Student: Which surface of the target, a DUF4357 domain-containing protein from Eubacteriales, does this antibody Fv cover?

The target: MDFYMKSAKNNYLARLTYTEGQFVLKKGSTVSQNVSNHFKSYKTVIKRREEAGIKDDELTLKKDIVFNSSSVAGEFVCGSSCNGPSSWKTESGITLKEWMQSL

The starting binder: VH: EVQLLESGGGLVQPGGSLRLSCAASGIEYDPFFREYWVRQAPGKGLEWIGSIISALGGATYYADSAKGRFTISRDNSKNTLYLQMNSLRAEDTAVYYCARILDVDVLFLELWGQGTLVTVSS VL: DIQMTQSPSSLSASVGDRVTITCQASESISTSRLAWYQQKPGKAPKLLIYRASTLQSGVPSRFSGSGSGTDFTLTISSLQPEDFATYYCQQRTAGVNLKLTFGGGTKVEIK

This is the structural model for those sequences.
């Protein structure tokens, strides 16, 4: 099942695939240029972005990245605090939280 | 075989309107793909005029030359991109290409249509 | 917005010549944001080089790209008859932003 986080204003678009309890941030996803230093995980996000080749104006994933949490994936994408279950949505606009509750 | 085919070009008077279509075949719709309109006036270079990405709720971006006059849209069920052109001027005379990315590792215009000619003349 | 200045606007060359075309961005961009296209009369442009230096599939090895920052170069090491065309550099914006800017083009003509 595919979920999206997107912002025309903050210039990002990401696809997250849920499969067997894992969240896969898909190759071709783009991330925000800036990372806020005002949230708990900002150092981890910067480090993971650099390991993935995300630096300066290189903002597009070249490889899939596996996350155990949709919120951690969301923070990686938006560069700030993220409530994954409410922020990740299907193309039709169903939140990850709503979709998980329908299982 | 992957193809883009533009249609809807022709002769139109200044101040008129025209709608161009770009039908895609041999490739399925993907909300992650970026799609573009690029034009070329006779004897001139390439000019980006606008873009759309479906996953951003159909978010559109326009060159200053197109803002307020041109509208990009698409029909996902037909895998067809549109350019609505209003208040046309002589300087809008050009061949209009649709183009898109194919591979997110490339992220440049790998697929182009053959173009459709728009002539704006009295 | 970023401007792309391409030079020369045209050149004449003979088969076998080494041809160099330059493109200058109005501000520094990463190499990942630059591409080169070839266009023959009556045809759509064809992607030639992406990420400043990577050849697109099917492009002959006589084509090469280089440069960084604001200055980028397309080189044809030994011009062939089929290489007489117009060449465009192009930058894209970073991230998901869909804005593009083309250079003015360089027409390569037979001498």
């Amino acid at each position: 099942m595919d979920f999206y986080m997107k912002s025309a204003k903050n210039n990002y678009l990401a696809r997250l695939t849920y499969t067997e309890g894992q969240f896969v941030l898909k190759k071709g996803s783009t991330v925000s240029q800036n990372v806020s230093n005002h949230f708990k995980s900002y150092k981890t996000v910067i480090k993971r972005r650099e390991e993935a080749g995300i630096k300066d104006d290189e903002l597009t994933l070249k490889k899939d990245i596996v996350f155990n949490s949709s919120s951690v994936a969301g923070e990686f994408v938006c560069g700030s605090s993220c409530n994954g279950p409410s922020s990740w949505k299907t193309e039709s606009g169903i939140t990850l939280k709503e979709w998980m509750q329908s299982l | 075989e992957v193809q883009l085919l533009e249609s809807g070009g022709g002769l139109v008077q200044p101040g008129g309107s025209l709608r161009l279509s770009c039908a895609a075949s041999g490739i399925e719709y993907d909300p992650f793909f970026r799609e573009y309109w690029v034009r070329q006036a006779p004897g001139k270079g390439l000019e980006w005029i606008g873009s759309i990405i479906s996953a951003l709720g159909g978010a559109t971006y326009y060159a200053d030359s197109a803002k307020g006059r041109f509208t990009i849209s698409r029909d996902n069920s037909k895998n067809t991109l549109y350019l609505q052109m209003n208040s046309l001027r002589a300087e809008d005379t050009a061949v209009y290409y649709c183009a898109r990315i194919l591979d997110v590792d490339v992220l440049f215009l790998e697929l182009w249509g053959q173009g459709t000619l728009v002539t704006v003349s009295s | 917005d970023i401007q792309m200045t391409q030079s020369p606007s045209s050149l004449s060359a003979s088969v076998g010549d080494r041809v160099t075309i330059t493109c200058q961005a109005s501000e520094s961009i990463s190499t990942s944001r630059l591409a080169w296209y070839q266009q023959k009369p009556g045809k759509a442009p064809k992607l030639l080089i992406y990420r400043a230096s990577t050849l697109q599939s099917g492009v002959p090895s006589r084509f090469s790209g280089s440069g960084s920052g604001t200055d980028f170069t397309l080189t044809i090491s030994s011009l062939q008859p089929e290489d007489f065309a117009t060449y465009y550099c192009q930058q894209r914006t970073a991230g998901v932003n869909l804005k593009l800017t083309f250079g003015g083009g360089t027409k390569v003509e037979i001498k």

Tutor: Numbering each chain sequentially, it covers target strand residues including Y4, K6, N11, L13 and R15, and loops around G28, D57 and E91. All structures and outcomes here come from computation, not measurement.

Student: What does heavy F32I do in the first trial?

Tutor: It ranks lower than the start. In CDR-H1, phenylalanine lies against target L13, A14, R15, G28 and S29. Isoleucine keeps only L13 and R15, so it probably covers too little in this setting.

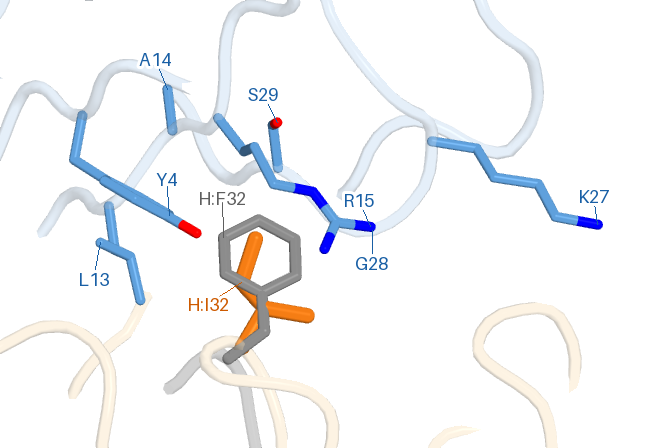
Heavy F32I near target L13, R15 and G28, with the old side chain gray, the new orange and target residues blue. These views use one predicted model apiece and draw its polar contacts as dashes; the text follows the consensus of the predictions, so the two can differ.

Student: And heavy F32I + light S32N + light V96P?

Tutor: This also underperforms in silico. Heavy I32 meets only target G28, and light N32 shifts its hydrogen bond from target E58 to D57. In CDR-L3, light P96 loses contact with target T30 and a backbone bond to N11. The starting design stays.

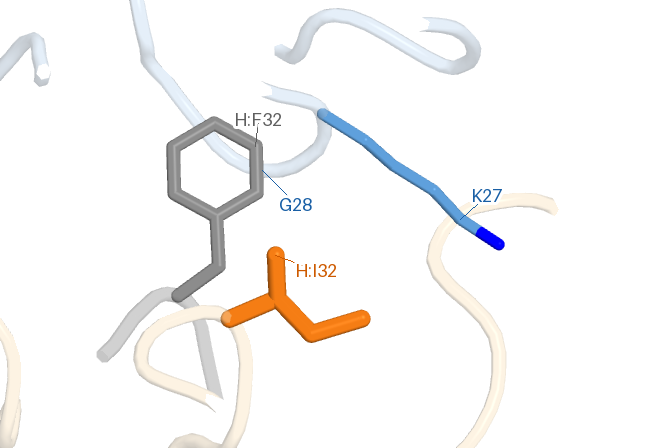
Heavy F32I near target K27 and G28, with the old binder overlaid on the new pose.

Student: What about heavy P31G + V104F + D105F?

Tutor: It ranks far lower. Heavy P31 originally rests on target Y4 and E91, and heavy V104, in CDR-H3, on K27 and G28. Added flexibility or bulk might disturb them, but the variant's placement is too uncertain to tell.

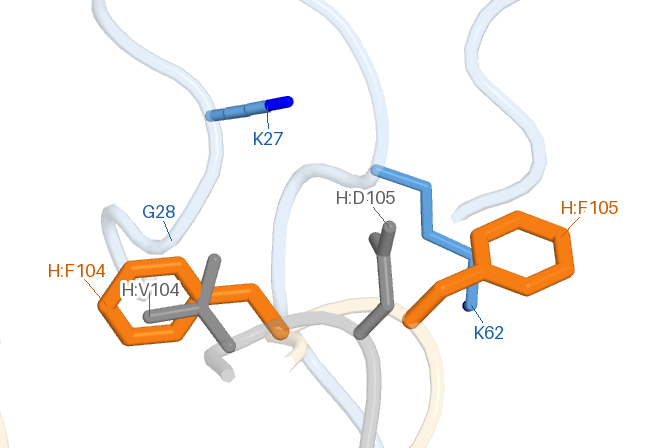
Heavy V104F + D105F near target K27, G28 and K62.

Student: Heavy D30Y + light G95R + light N97H?

Tutor: That is expected to hurt greatly, again without a reliable pose. Tyrosine cannot reproduce heavy D30's salt bridge to target R15, and the light mutations enlarge residues beside target N11. Any could be responsible.

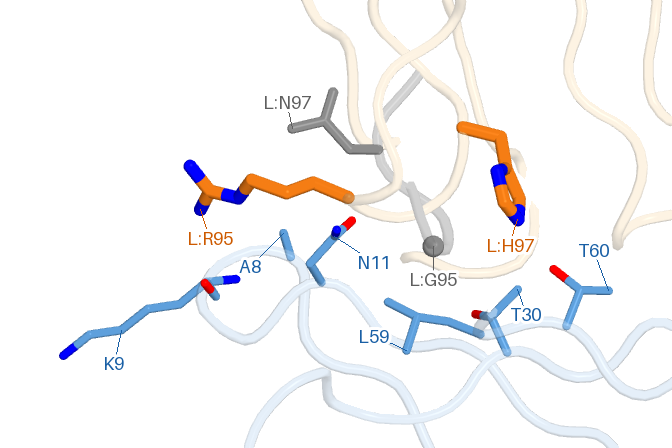
Light G95R + N97H near target N11, T30 and L59, with the variant overlaid on the earlier pose.

Student: How does heavy A59L + light S32N + light R33H fare?

Tutor: It is expected to enhance affinity, and becomes the current lead. In CDR-H2, leucine reaches target K6 and A8, where alanine merely grazes A8, while heavy L56 gains a backbone bond to K6. In CDR-L1, light N32 bonds to target D57 instead of E58, and light H33 exchanges a salt bridge with D57 for a bond to its backbone. Either region may supply the gain.

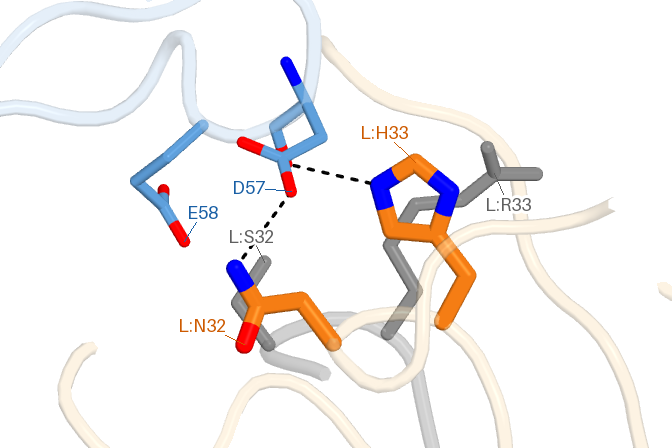
Light S32N + R33H beside target D57 and E58.

Student: From there, heavy L59E + light H33R + light V96P?

Tutor: This is inferior by the score. Glutamate loses leucine's packing on target K6, despite the complementary charge, and the restored arginine only brushes target D57. Light P96 gives up target L13, T30 and the backbone bond to N11.

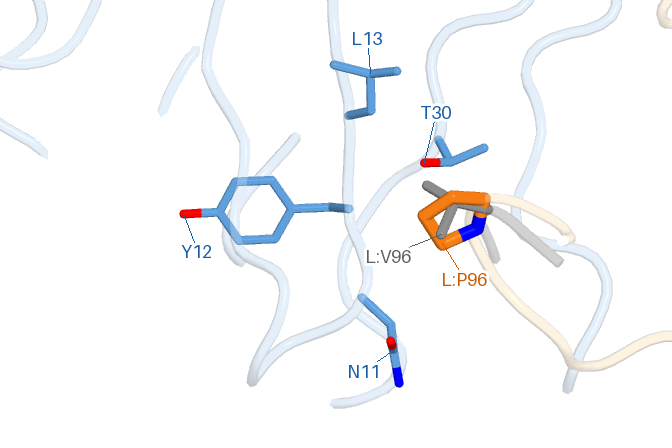
Light V96P near target N11, Y12, L13 and T30.

Student: Light A94P + G95L?

Tutor: The pair is expected to hurt. Light A94 loses its backbone bond to target N11 and its packing on L59. Leucine reaches target T30, but light V96 leaves it. Proline's constrained backbone, which lacks an amide hydrogen, may fit poorly here.

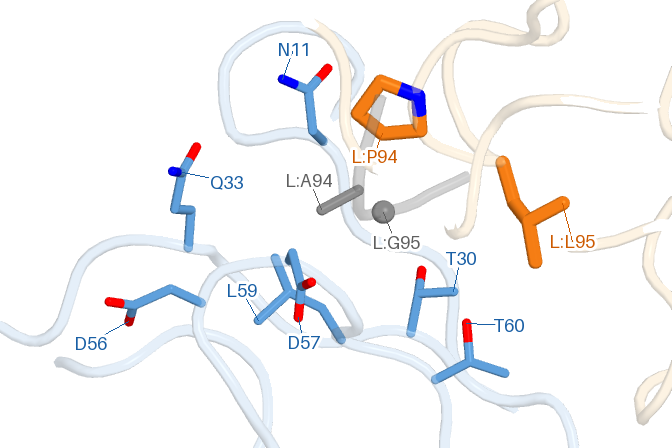
Light A94P + G95L near target N11, T30 and L59.

Student: What happens with heavy F32I on the current lead?

Tutor: It outperforms in silico and is carried forward. Isoleucine now contacts target Y4 and G28 as well as L13 and R15, and light R51 gains a salt bridge to target E58. The same mutation ranks lower on the starting design, so its value evidently depends on the three mutations adopted since.

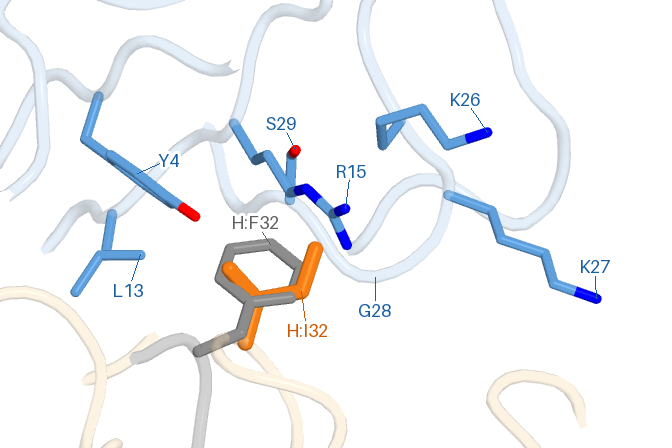
Heavy F32I among target Y4, L13, R15 and G28.

Student: Heavy P31K + R34K?

Tutor: It ranks much lower, although heavy K31 forms a salt bridge with target E91. Heavy R34 hydrogen-bonds to target T60 and the G28 backbone, and lysine keeps neither bond. Arginine's branched tip may matter, though losing the proline could also contribute.

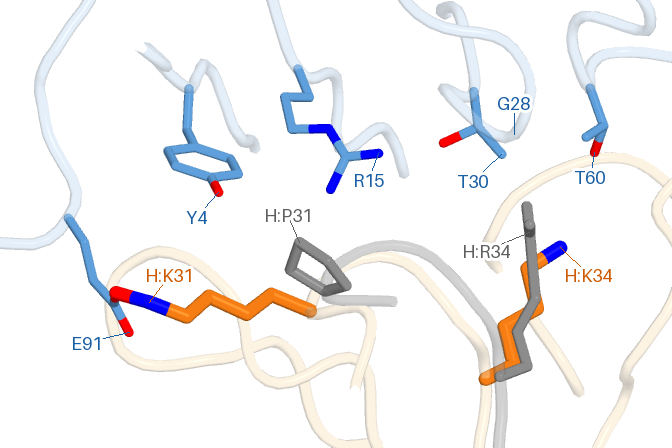
Heavy P31K + R34K near target G28, T60 and E91.

Student: Heavy I32Q + light S30R + light N97T?

Tutor: That is expected to reduce affinity sharply. Glutamine bonds to target S29 but abandons Y4, L13 and G28, suggesting that this spot prefers a nonpolar group. Light R30 loses serine's hydrogen bond to target D57, and light T97 loses a faint contact with N11.

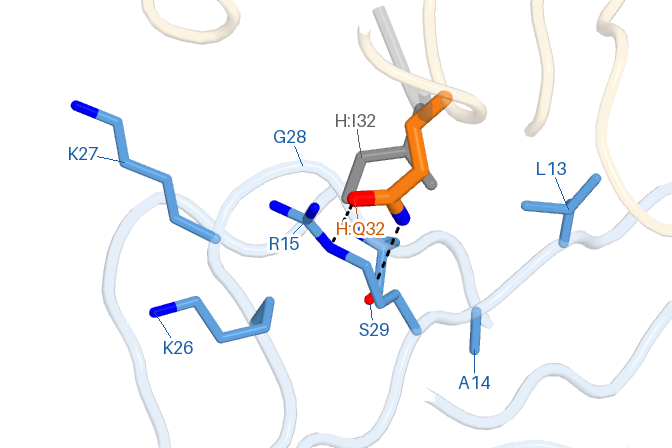
Heavy I32Q near target L13, R15 and S29.

Student: What of heavy P31D + L59I + V104I?

Tutor: It underperforms in silico. Heavy D31 gains a salt bridge to target R15, and heavy I104 a backbone bond to K62. Heavy I59, however, keeps only target K6, losing A8 and L13. Leucine's shape may suit that strand better.

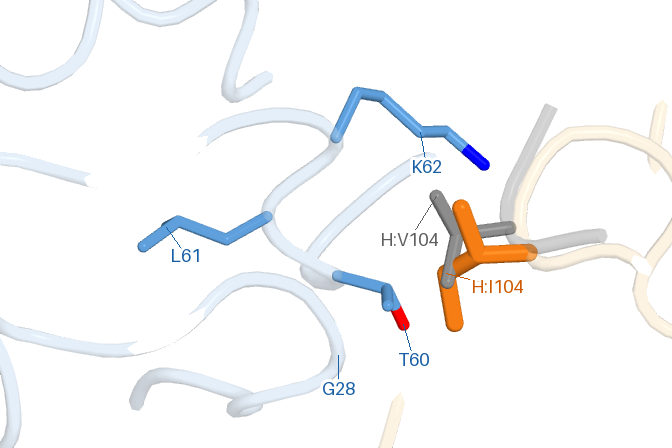
Heavy V104I near target G28, T60 and K62.

Student: Heavy I32F + light N97S + light K99S?

Tutor: This ranks lower. Phenylalanine regains target A14 and S29 but loses Y4, and light R92 loses its salt bridge to target E58. Neither serine changes much direct contact. That is consistent with isoleucine suiting this background.

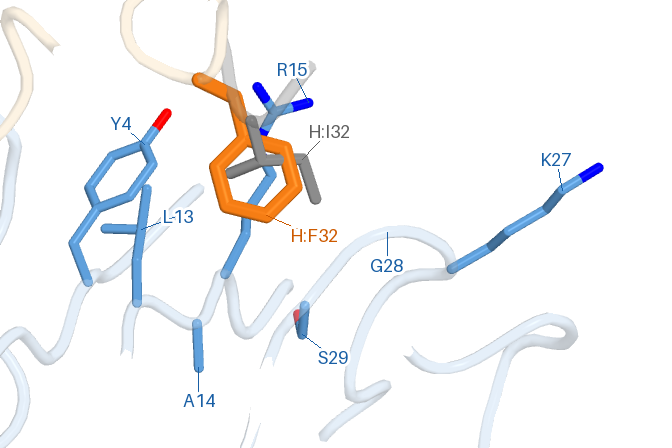
Heavy I32F near target Y4, L13, A14 and S29.

Student: Heavy P31W + light S30K?

Tutor: Together they are expected to hurt. Tryptophan spreads across target L13, R15, G28 and S29 while heavy I32 loses L13 and R15, so the neighbors seem to compete. Lysine drops light S30's hydrogen bond to target D57.

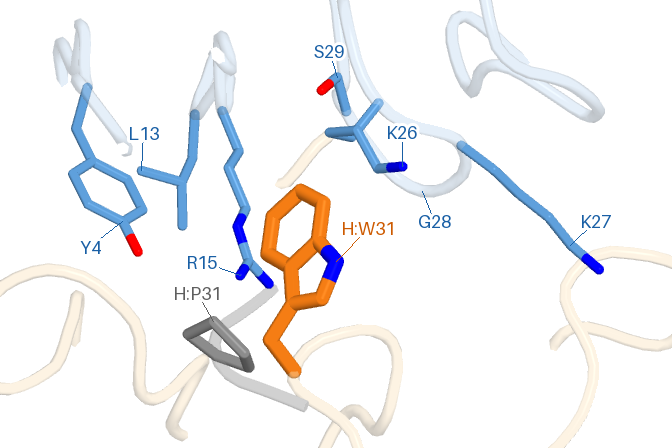
Heavy P31W near target L13, R15, G28 and S29.

Student: Heavy Y29S + R34S + D105Y?

Tutor: It ranks about level, so the current lead stays. Neither serine holds the target, and heavy R34's bonds vanish. Heavy Y105 settles against target K62 and heavy F33 against G28, perhaps compensating. Heavy R34 is therefore not indispensable.

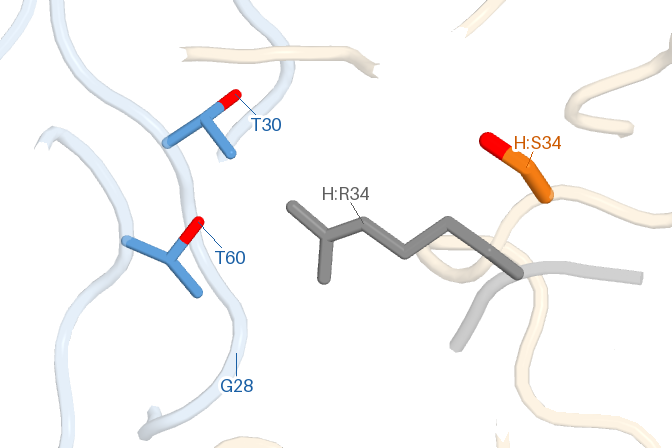
Heavy R34S near target G28, T30 and T60.

Student: Light T93D + V96P?

Tutor: The pair is superior by the score and becomes the current lead. Light D93 has no lasting target contact, and light P96 loses target Y12 and the backbone bond to N11. However, light A94 gains a backbone bond to target L59, and light N97 bonds to T60. CDR-L3 may be reshaped, but proline, also present in two lower-ranked variants, cannot take sole credit.

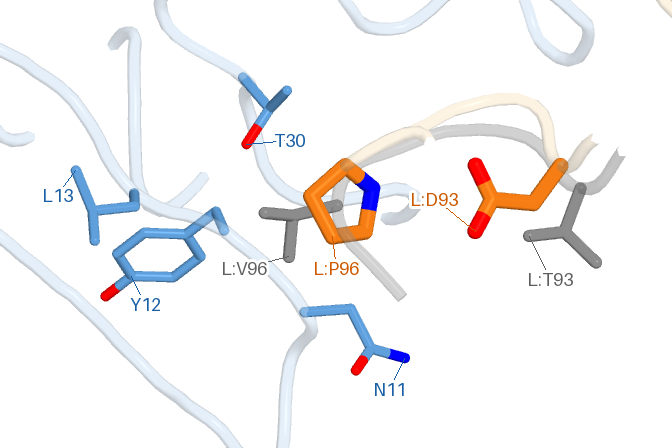
Light V96P + T93D near target N11, Y12 and T30.

Student: Heavy Y29R + G57I + G58S?

Tutor: This is expected to reduce affinity. Arginine loses tyrosine's packing and hydrogen bond with target E91. The backbone bonds from heavy G58 and L56 to target K6 also disappear. The glycines may permit a turn that larger residues resist.

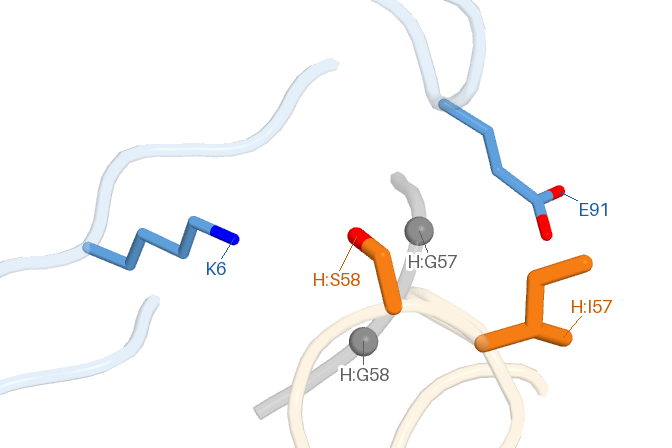
Heavy G58S + G57I near target K6 and E91, with the old binder overlaid on the new pose.

Student: Heavy F33S + heavy S54P + light K99R?

Tutor: It ranks higher and is kept. Neither heavy position holds the target before or after, and light R99 only skims target N11. Heavy R34 gains a bond to target T30, while other contacts with E91 and K62 are lost. The contacts do not clearly explain the gain.

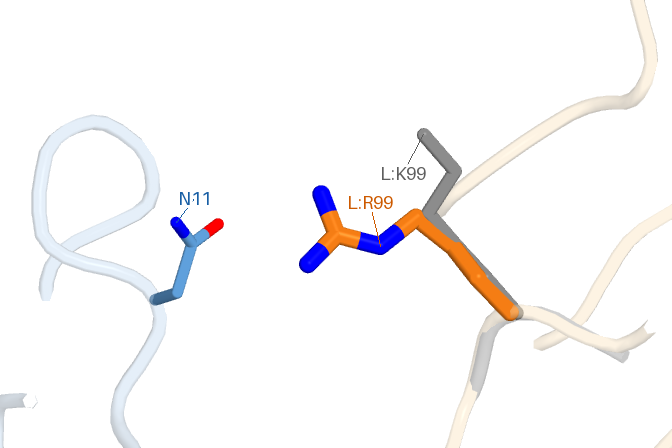
Light K99R beside target N11.

Student: Which design is best overall?

Tutor: That one, which ranks far above the start with a confidently predicted interface. It carries heavy F32I + F33S + S54P + A59L and light S32N + R33H + T93D + V96P + K99R.

Its sequence: VH: EVQLLESGGGLVQPGGSLRLSCAASGIEYDPISREYWVRQAPGKGLEWIGSIIPALGGLTYYADSAKGRFTISRDNSKNTLYLQMNSLRAEDTAVYYCARILDVDVLFLELWGQGTLVTVSS VL: DIQMTQSPSSLSASVGDRVTITCQASESISTNHLAWYQQKPGKAPKLLIYRASTLQSGVPSRFSGSGSGTDFTLTISSLQPEDFATYYCQQRDAGPNLRLTFGGGTKVEIK

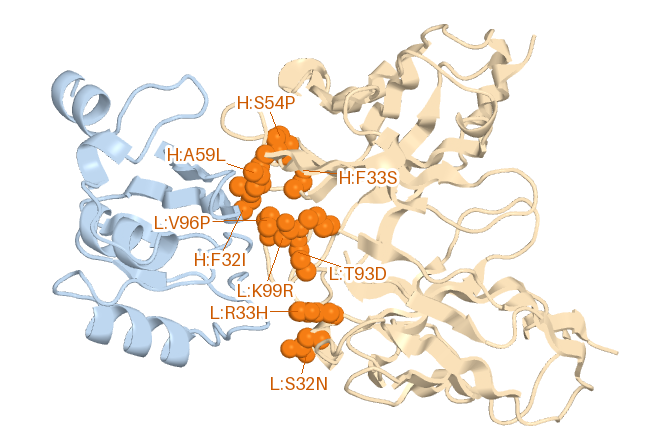
The final complex, with the target pale blue, the binder pale orange and side chains that differ from the start as orange spheres.

Student: So what does this target want from a binder?

Tutor: The predictions favor nonpolar side chains over the target's strands: heavy I32 on Y4 and L13, given suitable surroundings, heavy L56 along Y4 to K6, and heavy L59 on A8 and L13. Glycines at heavy 57 and 58 appear to support backbone bonding to target K6.

Around that patch, they favor polar partners: heavy D30 for target R15, heavy Y29 for E91, and heavy R34 for G28, T30 and T60. Target D57 takes hydrogen bonds from light S30, N32 and H33, while light R92 pairs with target E58 and compact light A94 fits against L59.

They disfavor variants that replace heavy P31, make heavy 32 polar, put long cationic residues at light 30 or enlarge the loop glycines, though these all come with other mutations. Avoid adding a salt bridge at the cost of existing packing or hydrogen bonds, and judge each mutation in its current background.